# Nanobody substitutions against a DUF4276 family protein

Target, a DUF4276 family protein: MNTGHLEILVEEPSMEAFLRELLPRMLGDKVSFEIYPFQCKDDLLSKLSSRLRGYSSWLPADWRVIVVVDRDDDDCRKLKQRMDEIVLREGLRTRSSDSAHWQVVNRIAIEELEAWYFGDWRAVKRAYPRVNANVPQKEAYHNPDAISGGTWEAFERLMKKAGYFQGGLRKIEAARQLGHQIDWQHNHSLSFQYFRDAVLEVL

Starting nanobody, numbered sequentially along the chain: QVQLQESGGGLVQPGGSLRLSCAASGSISSYYMMGWYRQAPGKQRELVAAIFRGDITSYADSVKGRFTISRDNAKNTVYLQMNSLKPEDTAVYYCTAGSMETGERYWGQGTQVTVSS

All structures and effects here are computed predictions, and no binding was measured.

## CDR1 and CDR2

Q: How does Y32F/F52L affect the modelled bound state?

A: It is destabilised relative to the starting nanobody, which remains the reference. The mutant removes a hydroxyl from CDR1 and an aromatic ring from CDR2. Neither design is placed confidently on the target, so contacts cannot explain the difference.

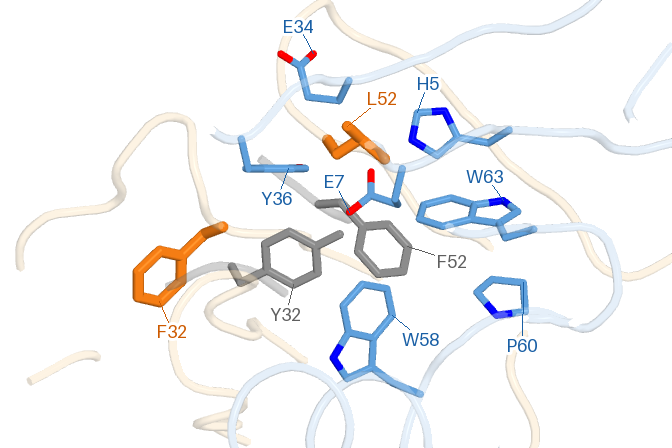
Y32F/F52L near target Y36, W58 and W63, with old side chains gray, new ones orange and target residues blue. Each close-up shows one of several predicted models, with close polar atoms joined by dashes; the text goes by what most predictions agree on, which may be fewer bonds.

Q: If I introduce F52Y/R53M, does predicted binding go down?

A: Yes, it drops. CDR2 gains a hydroxyl and loses a positive charge, but there is still no reliable pose from which to read a cause.

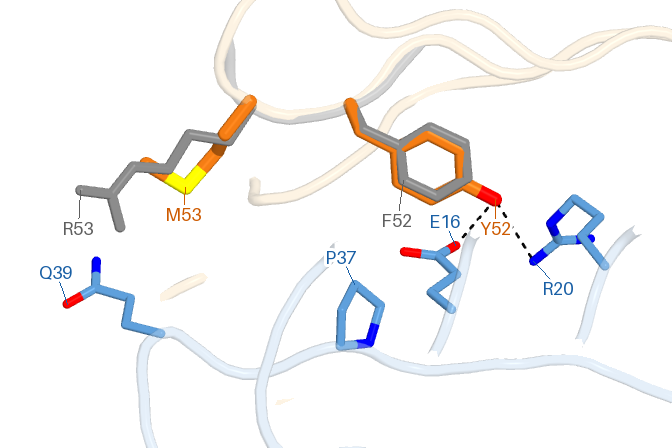
F52Y/R53M near target E16, R20, P37 and Q39, with the old binder laid onto the new pose.

## CDR3

Q: How does M100L/R105Q change engagement with the target?

A: It strengthens predicted engagement, and this mutant becomes the reference. A confident pose appears, with binder L100 against target Y36, on a strand, and R51, Y55 and W58, on a helix. Binder Q105 grazes target S57 and W58. Leucine plausibly suits the aromatic surface, and removing an arginine may ease the approach to a helix bearing positive charges. Either substitution could be responsible.

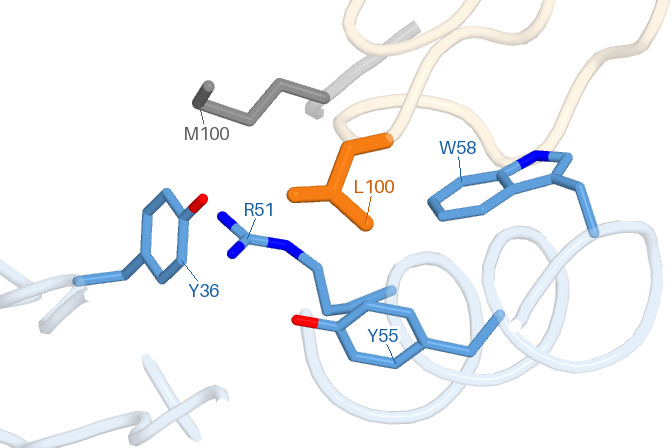
M100L beside target Y36, R51, Y55 and W58.

Q: Does L100I/G103F raise, lower or preserve predicted binding?

A: It lowers it sharply, and the pose becomes uncertain. Isoleucine branches closer to the backbone than leucine and may fit the aromatic patch less well. Binder G103 lies just against target S50 and G54, where a phenyl ring may find no room.

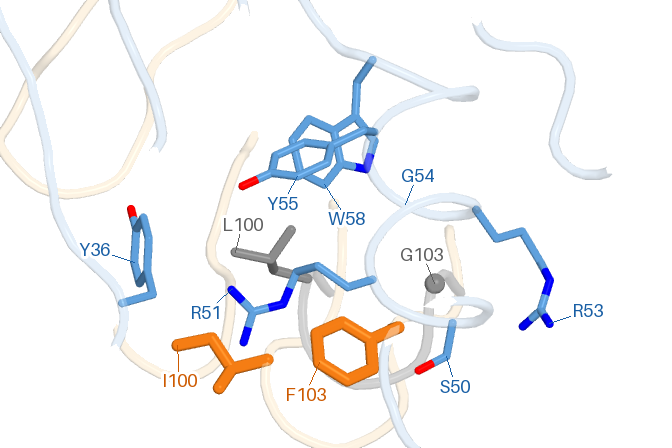
L100I/G103F laid onto the reference pose, near target Y36, S50, G54 and W58.

Q: Which direction does predicted binding move with G103R/Q105R?

A: Steeply downward, with no dependable pose left. The reference's G103 and Q105 make only light contact along the target helix. Two arginines could crowd that surface or be repelled by its basic residues, such as R51.

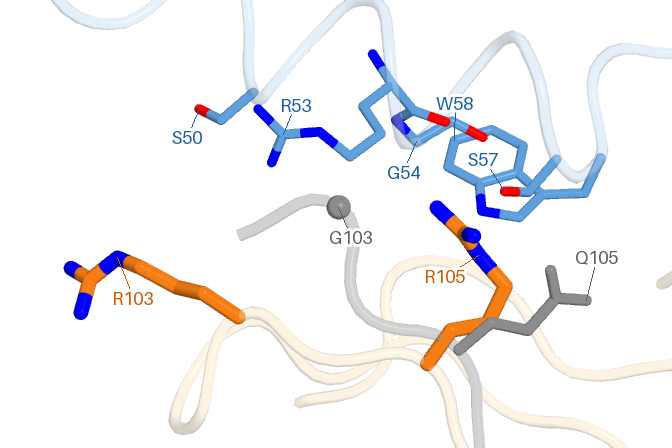
G103R/Q105R laid onto the reference pose, near target S50, R53, G54, S57 and W58.

## CDR2 together with CDR3

Q: Is F52Y/Q105F predicted to be a poorer binder than the reference?

A: Yes, poorer, and its placement is unclear. Binder F52 rests on target W58, P60 and W63, a largely nonpolar patch where an added hydroxyl may lack a partner. At binder position 105, phenylalanine replaces a flexible amide near target S57 and W58 with a rigid ring, which could also be costly.

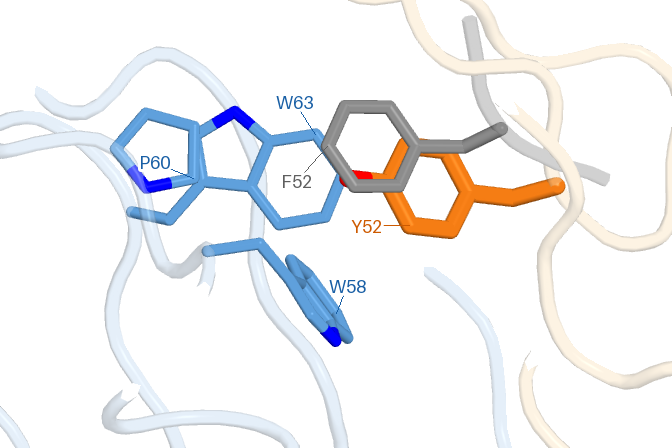
F52Y beside target W58, P60 and W63.

Q: What does S58T/L100A do to the modelled bound state?

A: It destabilises it greatly, and the model no longer settles on a pose. Alanine is probably too short to cover target Y36, R51, Y55 and W58 as leucine does. Threonine also adds a branch where binder S58 meets target P60, so the loss cannot be assigned to alanine alone.

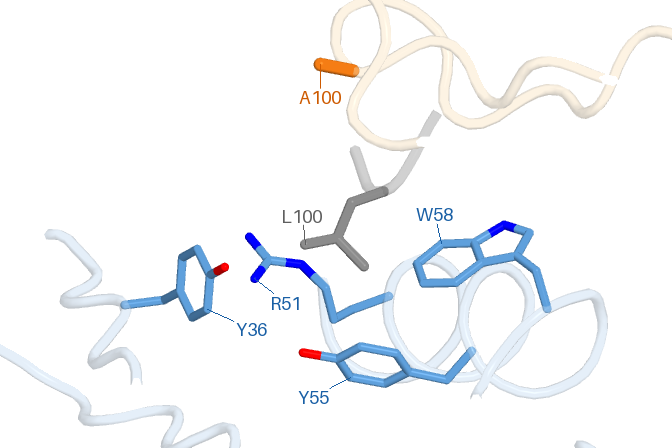
L100A laid onto the reference pose, near target Y36, R51, Y55 and W58.

Q: With F52M/E104V, does predicted binding fall?

A: No, it rises substantially, and this mutant is the new reference. Binder M52 keeps the contacts with target W58 and W63 but gives up P60. Binder V104 brushes target S50, whereas the glutamate had no steady partner.

The pose also shifts. Binder Y32 gains target R51 and Y55, and framework L47 reaches target W58. Meanwhile binder L100 leaves target R51 and W58, and binder S58 leaves target P60. A flexible methionine may let the nanobody settle differently against the tryptophans, though removing the charge at position 104 may matter too.

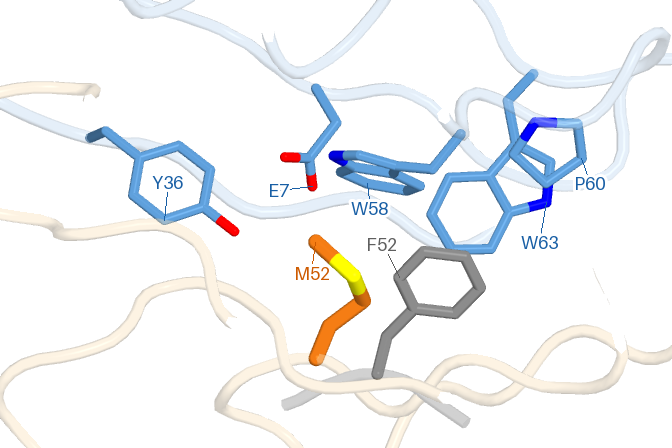
F52M near target Y36, W58, P60 and W63.

## The loops facing target Y36, W58 and W63

Q: How does Y32V/M52H alter engagement?

A: It greatly weakens predicted engagement. Binder Y32 spans target Y36, R51, Y55 and W58, but valine reaches only Y36. Binder H52 still meets both target tryptophans, although it is more polar than methionine. Elsewhere, binder R53 gains target Y36 and binder S58 loses target W63. Losing the broad tyrosine ring is a likely contributor.

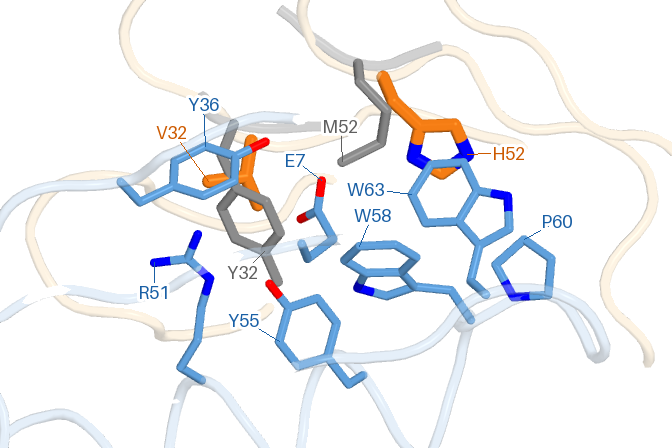
Y32V/M52H near target Y36, R51, Y55, W58 and W63.

Q: Is predicted binding raised, lowered or preserved by S58G/E101G?

A: It is lowered a great deal, and no convincing pose remains. Glycine removes the side chain at binder position 58, which had contacted target W63. Binder E101 hydrogen-bonds to target K47 through its backbone, which glycine could also do, so that bond alone does not explain the loss. Looser loops or the missing negative charge might.

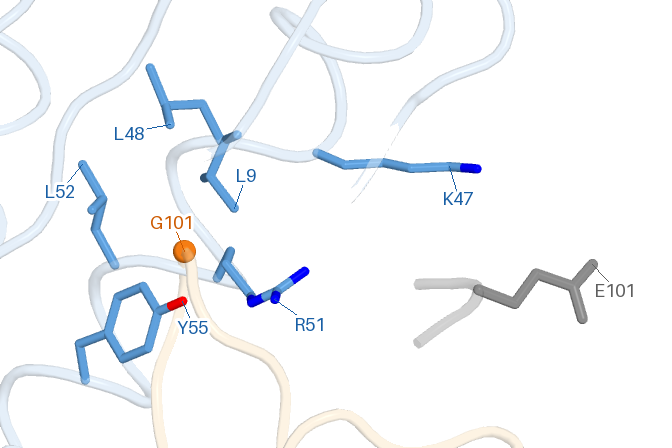
E101G laid onto the reference pose, near target K47, R51 and Y55.

Q: Which way does Y32D/S58N move predicted binding?

A: Far downward, leaving the pose unresolved. Aspartate puts a short, charged group where binder Y32 lay among three target aromatics, and nearby target R51 apparently cannot compensate. Asparagine at binder position 58 brings a polar amide up to target W63, another possible mismatch.

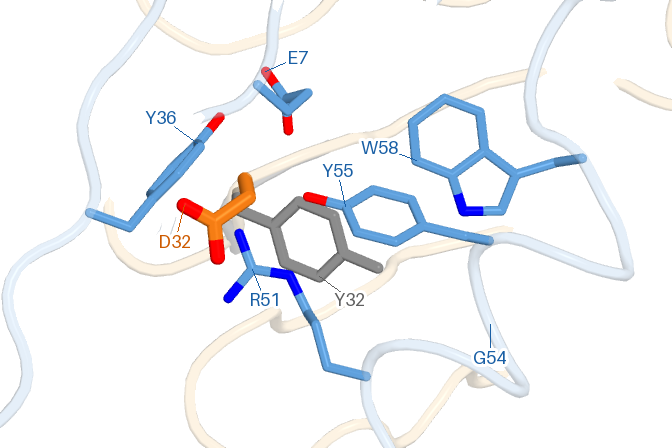
Y32D laid onto the reference pose, near target Y36, R51, Y55 and W58.

Q: Is M33W/S58I a poorer binder than the reference in the model?

A: Yes, much poorer, with no trustworthy placement. Binder M33 in CDR1 already lies against target W58, so a bulky indole may overfill the space. Isoleucine at binder position 58 is nonpolar, but its branched shape may sit badly against target W63.

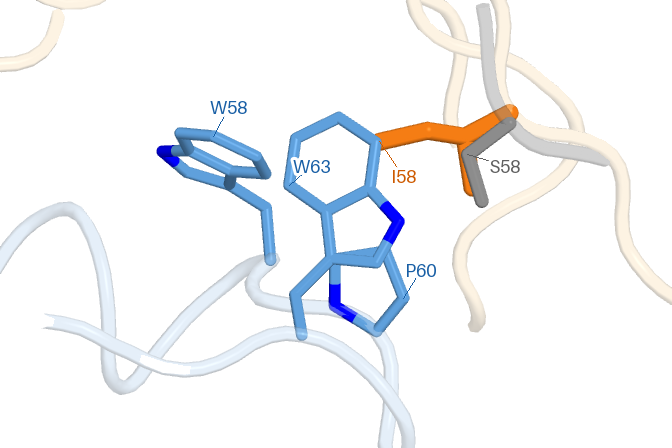
S58I laid onto the reference pose, near target W58, P60 and W63.

Q: How would you characterise the effect of Y32W/Q105H on the bound state?

A: The modelled complex is strongly destabilised. Binder W32 keeps the tyrosine's partners and adds target G54, while binder R53 picks up target Y36. Binder H105 stays against target G54 but lacks the hydrogen bond that Q105 makes to target W58. That lost bond, or strain from the larger ring at position 32, may outweigh the added contact.

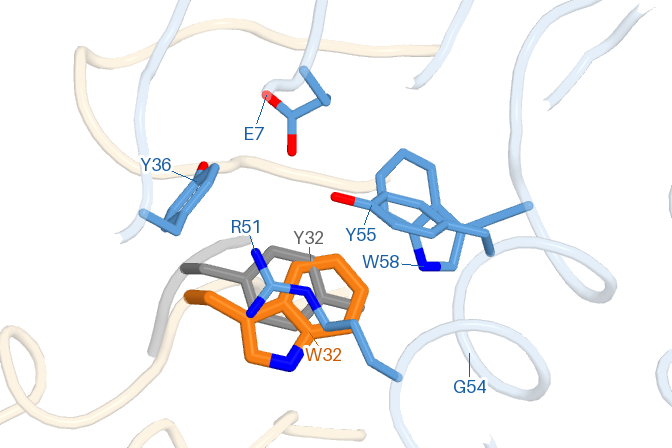
Y32W near target Y36, R51, G54, Y55 and W58.

## Around target P60 and W63

Q: If I introduce D55G/S58F, does predicted binding drop?

A: No, it goes up, and this mutant becomes the reference. Binder F58 covers target P60 as well as W63, where serine reached only W63. A flat ring suits proline and tryptophan surfaces, and may offer a fit that threonine, glycine, asparagine and isoleucine could not. Binder position 55 has no steady contact before or after, though glycine could help indirectly by reshaping CDR2.

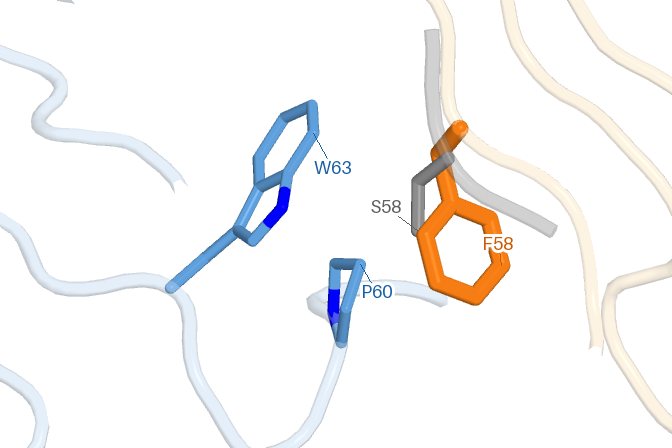
S58F beside target P60 and W63.

Q: How does M52F/T102L change engagement with the target?

A: Predicted engagement weakens greatly, and confidence in the pose is lost. Phenylalanine at binder position 52 was tolerated in the earlier pose, but may be too rigid to replace methionine against target W58 and W63 in the shifted one. Leucine also adds nonpolar bulk where binder T102 skims the polar target residues K47 and S50.

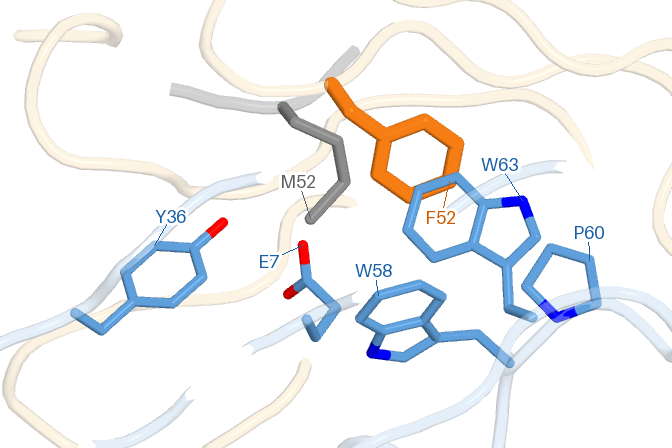
M52F near target Y36, W58, P60 and W63.

## The assembled interface

Q: Which design comes out best overall?

A: The one carrying F52M/D55G/S58F/M100L/E104V/R105Q. It has a confident modelled interface and is predicted to bind far better than the starting nanobody.

Its sequence: QVQLQESGGGLVQPGGSLRLSCAASGSISSYYMMGWYRQAPGKQRELVAAIMRGGITFYADSVKGRFTISRDNAKNTVYLQMNSLKPEDTAVYYCTAGSLETGVQYWGQGTQVTVSS

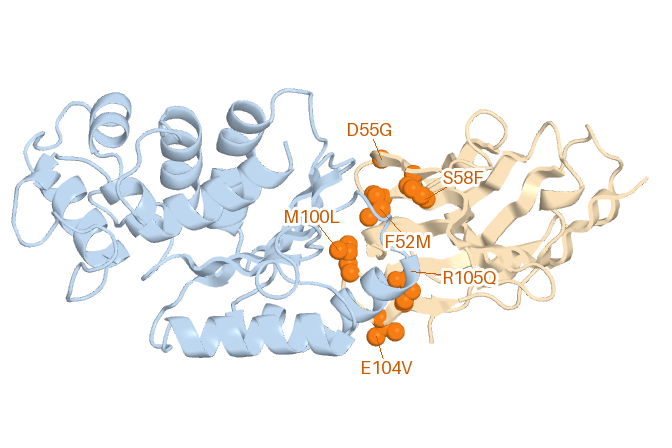
The final complex, with the target pale blue, the binder pale orange and side chains that differ from the start as orange spheres.

Q: What does this target want from a binder?

A: The predictions favor enclosing target W58 with binder Y32, M33 and M52 and framework Y37 and L47, while Q105 hydrogen-bonds to it. Binder Y32 also spans target Y36, R51 and Y55, and L100 adds nonpolar cover on target Y36. In CDR2, flexible M52 and aromatic F58 share target W63, F58 also covers P60, and I56 rests on target H5 and S32. Further hydrogen bonds join binder Y37 to the backbone of target S57, and the backbone of binder E101 to target K47.

The predictions disfavor mutants that replace binder Y32, shorten or rebranch L100, swap Q105 for a ring or an arginine, or add bulk at positions 33, 102 or 103. Because every mutant carries two substitutions, these preferences are inferences. Together they point to matching each side chain's shape to the aromatic patch, since extra size or contact alone does not improve predicted binding.